The starting design was a 63-residue minibinder that laid two helices and their connecting loop against its target, a 4'-phosphopantetheinyl transferase.

Target sequence: MKNLFSSSVAVIETRATAVDASFLSVVERTYLKSVSQNRKREYIAGRFCARKAMESANISPEHILIGEKGEPIWPSNIVGSITHSHGYAAAAVAKKSEVLSLGIDAETDEPLSPKVLQRIGNDQEQEWVKSLDSSRIQNPGKILFSAKEATYKAWYPITQEWLGFKEVFIDFHDGKNAFTVHIQKNGPIREMHGKYTIRKGVIVTAIEIPSPQSEIQS

Starting design: MMKFANYTYKEVKQELKDLKAMLKQLEYSTGGNPDPAMANQDIIESKEDIVEAKYLVKVKGGQ

Structure prediction before any mutation:
């Protein structure tokens, strides 16, 4: 986790099966009455990680609000991203003055179906996945999928627009757990940089877009 | 226009199986995700494709 983001980003992860939910607001508790038990556990774990990350960054404890689709709405001076996958949860937060946007995505380290690969990858990306011969990387298709999801998480808060899988090209760096993102859609961001880690059956992928100058005021 | 109109019965059965597996994988990635997901549009399209494939399995299987 430490090497996924710069020192400007606070990251907390958990694999705990039960997390104390006493921090939840009335609005959040009301939302959770209408969701599955699995969704409830994932939500609580993710929001726990987010609050701990804010605390570790000396950001005042705040209730992360909830949007219409259950998405987090961060305080105006904070950027953040939450992810969860099969009992794993993580959150990354930073001050907007230091980090323009970020995204984190967790996926199980399992094969990506050929059908999903065909849908999400362009020809060059599909070739990278199919031709990769590495004992370190067992499921490169899942890394590609996760990289694109992390990209979207970083891109969407800036643009408020949808971005399709084939509108993003991921250029993986040989021998490194790093990649460059090329956005094929017109917009304010055309390039991003990311990293990933594979640990204990989980792929975690990270995108960080630094603020253009450390002088940017919210 | 039907995407699978020219598929044989065997081909459309396999496509349906693959689409269901793909949808499961996409939904699993996004189903509990509190952030917007890139896969949301692909989930919609996969559900539509599954409806078509199910129809064609019935039609082609009835001969």
């Amino acid at each position: 986790m430490k090497n996924l983001f710069s020192s400007s980003v606070a990251v907390i992860e958990t694999r705990a099966t039960a997390v104390d939910a006493s921090f939840l607001s009335v609005v959040e508790r009301t939302y959770l009455k209408s969701v599955s038990q699995n969704r409830k556990r994932e939500y609580i774990a993710g929001r726990f990680c987010a609050r701990k990350a804010m605390e570790s960054a000396n950001i005042s404890p705040e209730h992360i609000l909830i949007g219409e689709k259950g998405e987090p709405i961060w305080p105006s001076n904070i950027v953040g991203s939450i992810t969860h996958s099969h009992g794993y949860a993580a959150a990354a937060v930073a001050k907007k003055s230091e980090v323009l946007s970020l995204g984190i995505d967790a996926e199980t380290d399992e094969p990506l179906s050929p059908k999903v690969l065909q849908r999400i990858g362009n020809d060059q990306e599909q070739e990278w996945v199919k031709s990769l011969d590495s004992s370190r990387i067992q499921n490169p298709g899942k890394i590609l999928f996760s990289a694109k999801e992390a990209t979207y998480k970083a891109w969407y808060p800036i643009t408020q627009e949808w971005l399709g899988f084939k509108e993003v090209f991921i250029d993986f760096h040989d021998g490194k757990n790093a990649f460059t993102v090329h956005i094929q859609k017109n917009g304010p961001i055309r390039e991003m940089h990311g990293k990933y880690t594979i640990r204990k059956g989980v792929i975690v992928t990270a995108i960080e877009i630094p603020s253009p100058q450390s002088e940017i005021q919210s | 226009m039907m995407k699978f109109a020219n598929y044989t019965y065997k081909e459309v059965k396999q496509e349906l199986k693959d689409l269901k597996a793909m949808l499961k994988q996409l939904e699993y990635s996004t189903g509990g995700n509190p952030d917007p997901a890139m896969a949301n549009q692909d989930i919609i399209e996969s559900k539509e494709d599954i409806v078509e494939a199910k129809y064609l399995v019935k039609v082609k299987g009835g001969q």

All structures and binding outcomes described here were computed, and none was measured.

In the binder's first helix, M22, Q25 and L26 gathered around target V116, while Y28 and S29 formed hydrogen bonds to target H86 and E107. The loop ran past target P72, H84 and Y152. The second helix set M38 in a pocket that included target Y152 and F165, then turned the acidic D42, E45 and D49 toward target R119. Each candidate was compared with the working design, the best sequence up to that point.

## Candidate 1: D18L

Binder D18, in the first helix, only grazed target K115. Here D18L lowered predicted binding, and the starting design was kept. The candidate could not be placed reliably on the target, so its contacts offered no explanation. A negative charge near the lysine may have been useful even without close contact.

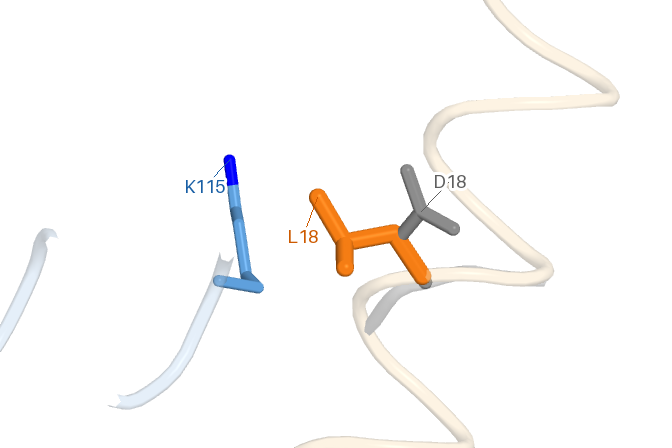
D18L overlaid on the earlier pose, with the old side chain in gray, the new one in orange and target K115 in blue. The close-ups each come from a single predicted structure, whose polar contacts are dashed; the discussion ignores those that don't recur across predictions.

## Candidate 2: P36Y

In the binder's loop, P36 rested against target Y152 and Y156. With P36Y, binding would probably have been about the same, and proline was retained. The tyrosine still met target Y152 and exchanged Y156 for K69 and W162, while binder G32 lost its backbone hydrogen bond to target R39. These gains and losses may have cancelled.

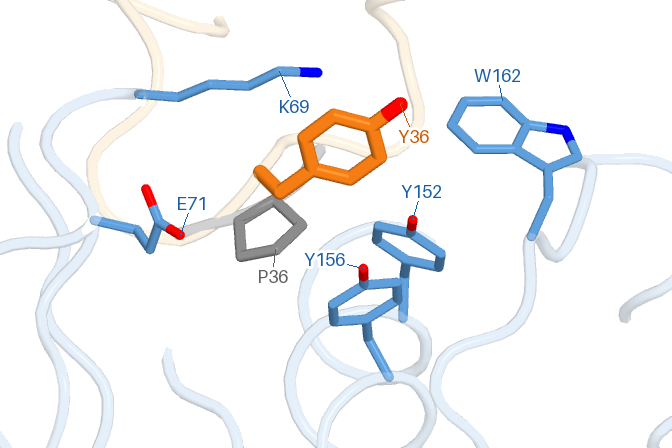
P36Y among target K69, Y152, Y156 and W162.

## Candidate 3: M38S

Early in the second helix, binder M38 nestled among target K148, Y152, L163, G164 and F165, its backbone hydrogen-bonded to E149. Once M38S was made, the predicted interaction was undermined. No dependable binding arrangement emerged. Serine is short and polar, and presumably could not fill the space that methionine had occupied between the aromatic rings.

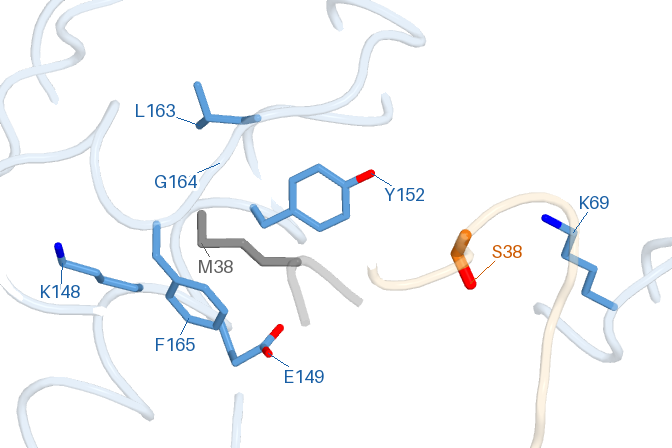
M38S overlaid on the earlier pose, near target K148, E149, Y152 and F165.

## Candidate 4: M38T

M38T put threonine in place of the same methionine, between target Y152 and F165. Here the substitution reduced computed binding, and methionine stayed. The candidate's position on the target was again uncertain. Threonine has one more methyl group than serine, but it branches close to the backbone and probably also lacked the reach for this pocket.

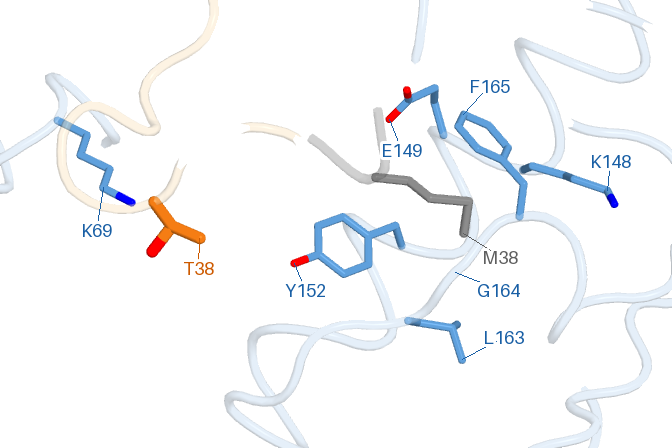
M38T overlaid on the earlier pose, near target Y152, L163, G164 and F165.

## Candidate 5: P36A

P36A removed the ring that the binder's loop presented to target Y152 and Y156. With this substitution, binding would probably have been compromised, and it was not adopted. No trustworthy pose was obtained. Since tyrosine had been tolerated, proline's rigidity seemed dispensable, and alanine may simply have offered too little surface.

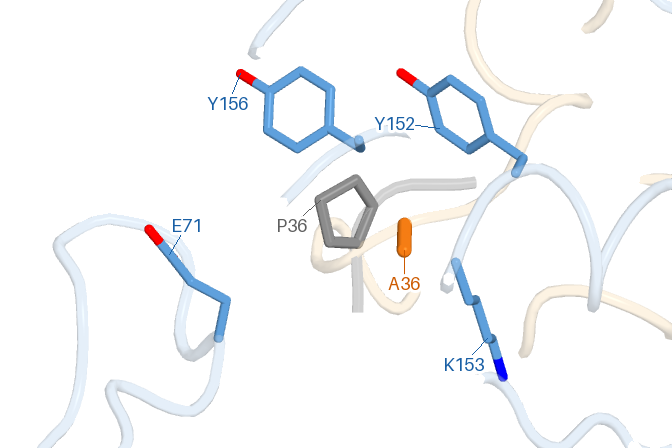
P36A with target E71, Y152, K153 and Y156.

## Candidate 6: L26V

Binder L26, in the first helix, lay against target V116 and F145. Once L26V was made, the modelled interaction weakened, and the starting design remained the working design. The new contacts could not be assigned with confidence. Valine is shorter than leucine and less favorable in a helix, and either property could have contributed.

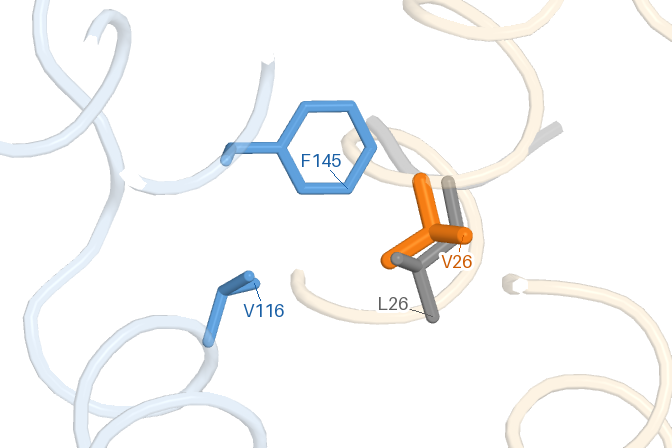
L26V with target V116 and F145.

## Candidate 7: S46I

Binder S46, in the second helix, made only glancing contact with target R119. Here S46I raised predicted binding and entered the working design.

Isoleucine lay against the arginine, whose chain of methylene groups can accept a nonpolar partner, a likely source of the gain. Elsewhere, binder Y28 gained a backbone hydrogen bond to target H86, while binder E15, M22 and G32 lost their respective contacts with target K115, R119 and R39.

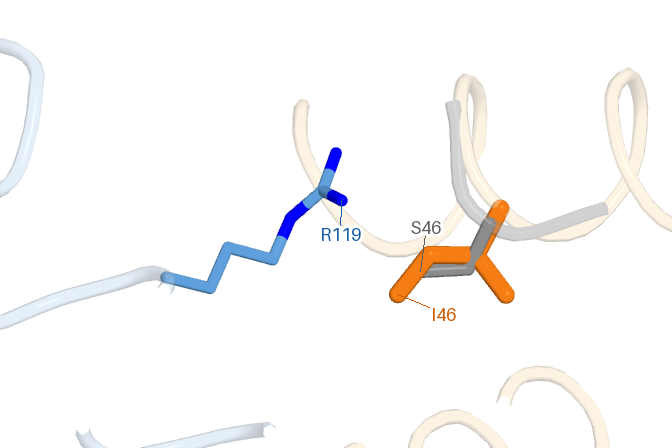
S46I beside target R119.

## Candidate 8: I46V

I46V trimmed one carbon from the isoleucine now resting on target R119. With valine there, binding would probably have been impaired, so isoleucine was kept. Valine scarcely reached the arginine, and several contacts shifted around the binder's loop. Taken with the serine result, this suggested that the position rewarded a side chain long enough to span the gap.

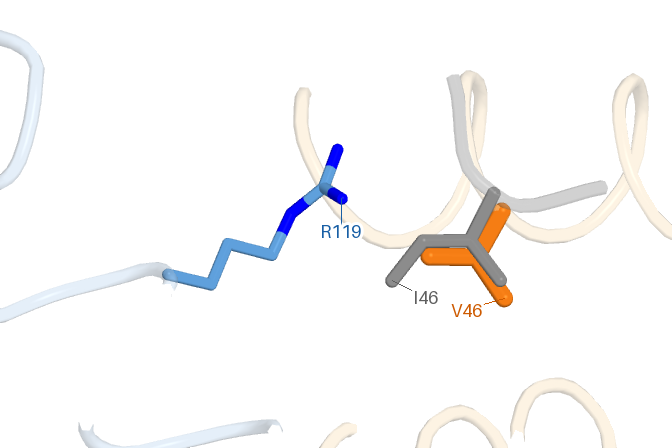
I46V beside target R119.

## Candidate 9: D42L

Binder D42, in the second helix, formed a salt bridge with target R119 and touched F165. Once D42L was made, the predicted interaction strengthened, and the working design became S46I+D42L.

Leucine gave up the salt bridge but kept both neighbors, and probably suited the phenylalanine ring better than a carboxylate, which is costly to strip of water. Contacts with target R119 also rearranged: binder M22 regained its contact, E45 and I46 lost theirs, and the like-charged K3 came close.

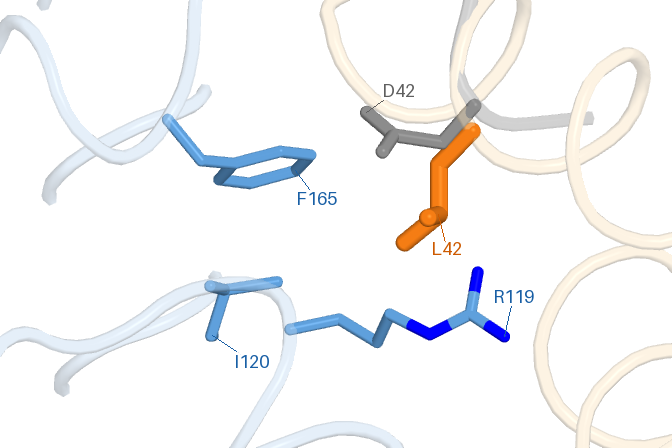
D42L among target R119, I120 and F165.

## Candidate 10: M22W

In the first helix, binder M22 lay across target K115, V116 and R119. Here M22W sharply lowered predicted binding and was set aside. Tryptophan touched target K115 and V116 and hydrogen-bonded to S113, but left R119. Among other shifts, binder L26 lost contact with target V116. The rigid indole may have disturbed packing that flexible methionine allowed.

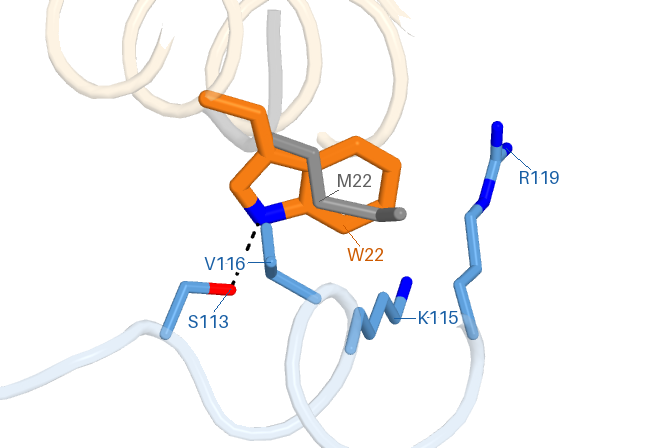
M22W among target S113, K115, V116 and R119.

## Candidate 11: M38L

M38L placed leucine where methionine had contacted target K148, Y152, L163, G164 and F165. Binding would probably have been little affected, and the working design kept methionine. Leucine preserved the backbone hydrogen bond and lay against target K148, E149, Y152, W162 and F165. The pocket apparently called for nonpolar bulk of about this size, with no special need for sulfur.

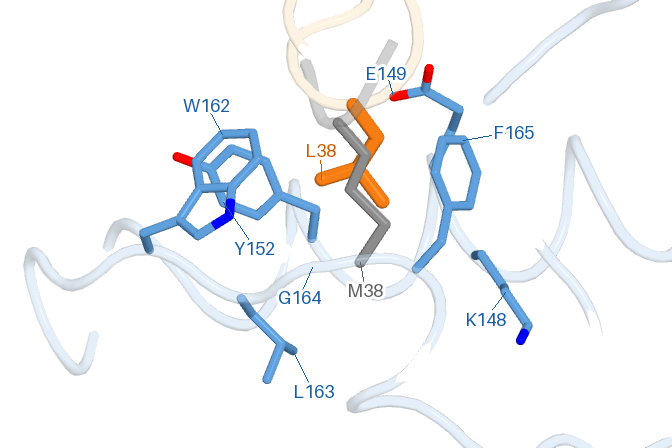
M38L among target K148, E149, Y152, W162 and F165.

## Candidate 12: S29I

Near the end of the first helix, binder S29 was hydrogen-bonded to target E107. Once S29I was made, the computed interaction grew stronger, and the working design became S46I+D42L+S29I.

Isoleucine settled against target K142 and F145, as binder L26 left that ring. Binder Q25 and Y28 also gained hydrogen bonds to target S113 and E110, respectively. Covering nonpolar surface, together with these neighboring bonds, probably outweighed the loss of the serine's hydroxyl.

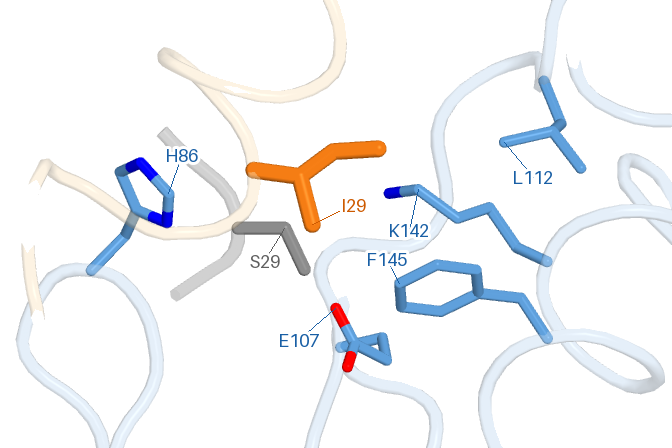
S29I among target E107, L112, K142 and F145.

## Candidate 13: L26F

L26F enlarged a binder leucine that now touched only target V116. Here the substitution greatly reduced predicted binding, and leucine stayed. Phenylalanine reached both target V116 and F145, while binder M38 lost touch with target L163. These contacts alone did not explain so large a drop. With valine also disfavored, the site seemed to require a close match in size and shape.

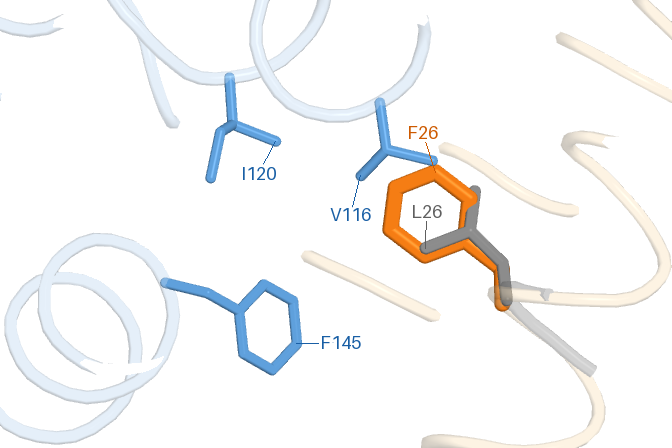
L26F among target V116, I120 and F145.

## Candidate 14: V12A

Binder V12, in the first helix, had no lasting contact with the target. With V12A, binding would probably have been essentially untouched, and the substitution was not carried forward. Alanine likewise stayed clear of the target, consistent with a position that played little part in recognition.

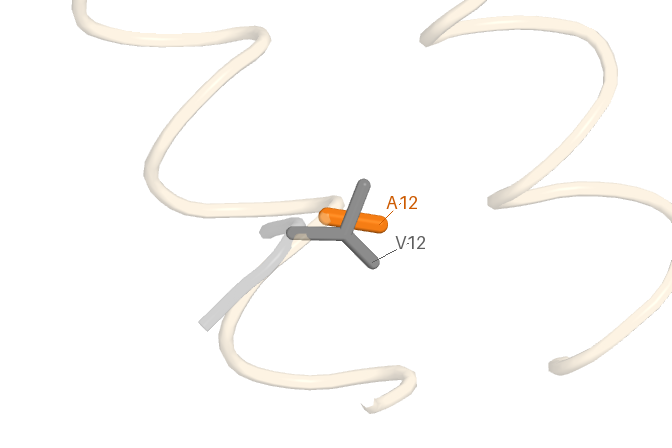
V12A, with no target residue near enough to be drawn.

## Candidate 15: Q25S

Binder Q25 reached from the first helix to hydrogen-bond with the backbone of target P111 and S113 and with the S113 side chain, while lying against L112. Once Q25S was made, the predicted interaction was weakened, and glutamine was retained. Serine merely brushed target S113 and V116. Although polar, it appeared too short to sustain the network.

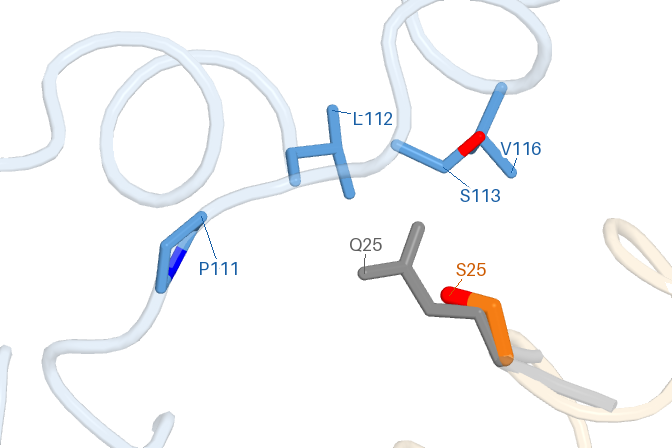
Q25S beside target P111, L112, S113 and V116.

## Candidate 16: M38R

M38R introduced a positive charge where binder M38 was enclosed by target K148, E149, Y152, L163, G164 and F165. Here predicted binding fell steeply, and the working design stood.

Arginine formed a salt bridge with target E149, hydrogen-bonded to the backbone of K148 and G164, and touched the pocket's aromatic rings. Those bonds probably failed to repay the cost of burying a large charged group in a site that accepted methionine and leucine.

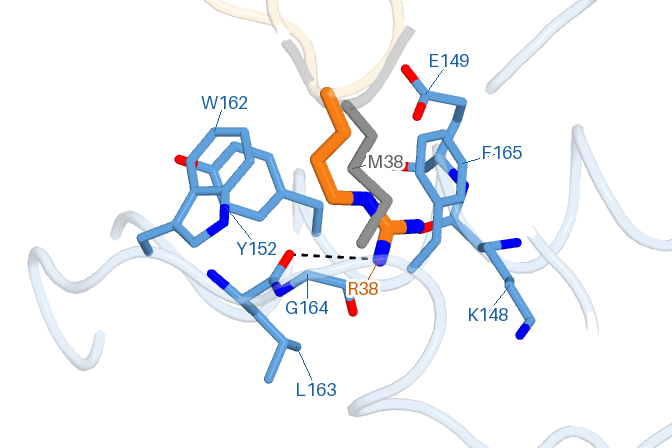
M38R among target K148, E149, Y152, G164 and F165.

## Candidate 17: A39M

Binder A39, in the second helix, sat against target F145 and made a backbone hydrogen bond to E149. With A39M, binding would probably have been compromised, so alanine stayed. Methionine touched both target residues, but the hydrogen bond was gone. The longer side chain may have prevented the close approach that the backbone needed.

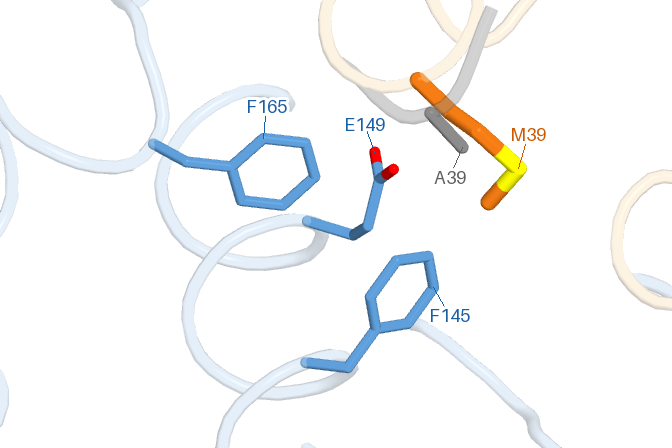
A39M among target F145, E149 and F165.

## Candidate 18: M22W

M22W was tested in the working design that now contained I29, with binder M22 still spanning target K115, V116 and R119. Once it was made, the predicted interaction was severely undermined. Tryptophan kept those neighbors this time, but binder L26 and M38 lost contact with target V116 and L163, respectively. Both tryptophan candidates thus separated binder L26 from target V116, suggesting that the large ring interfered with adjacent packing.

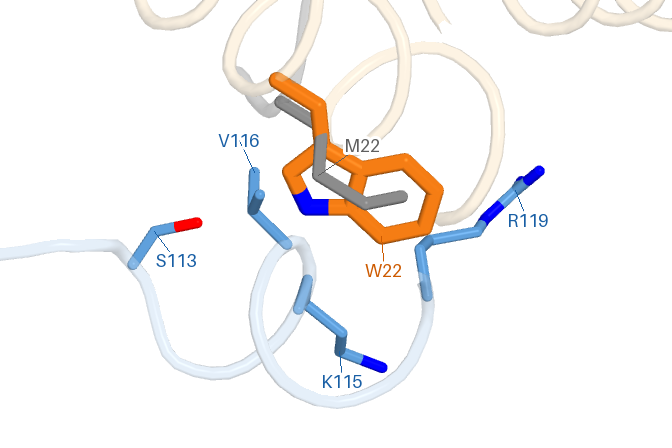
M22W in the design containing I29, among target S113, K115, V116 and R119.

## The resulting design and the target's preferences

The best design overall was candidate 12, carrying S46I+D42L+S29I. Its predicted binding was far better than that of the starting design, and its interface was modelled with confidence.

Final design: MMKFANYTYKEVKQELKDLKAMLKQLEYITGGNPDPAMANQLIIEIKEDIVEAKYLVKVKGGQ

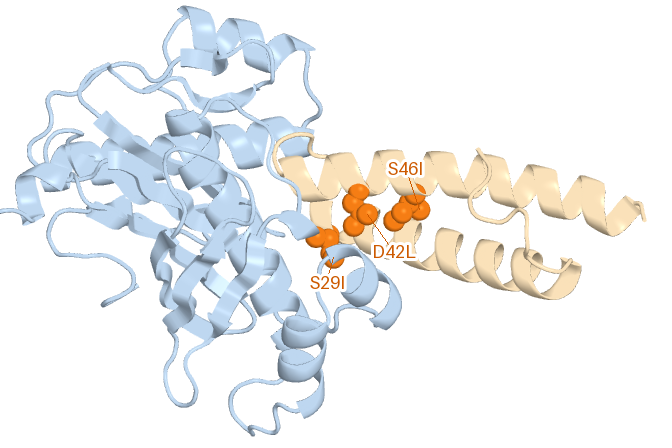
The whole final complex, with the target in pale blue, the binder in pale orange and the substituted side chains I29, L42 and I46 as orange spheres.

The predictions favored a binder whose interface was carried by medium-sized nonpolar side chains. On the first helix, these were methionine at 22 and leucine at 26 over target V116, and isoleucine at 29 against target K142 and F145. On the second, they were methionine or leucine at 38 in the pocket around target Y152, and leucine at 42 against target R119 and F165. Isoleucine was preferred at 46, although its contact with target R119 did not persist in the final complex.

Around this core, the predictions favored glutamine at 25 to reach the target's backbone, a small alanine at 39, and proline or tyrosine over alanine at 36. Aspartate was preferred to leucine at 18, where it ultimately paired with target K115. Shortening the side chains at 25, 26, 38 or 46 was disfavored. The changes most to be avoided, judged by predicted binding, were large aromatic rings at 22 or 26 and arginine in the pocket at 38, even when they brought new contacts.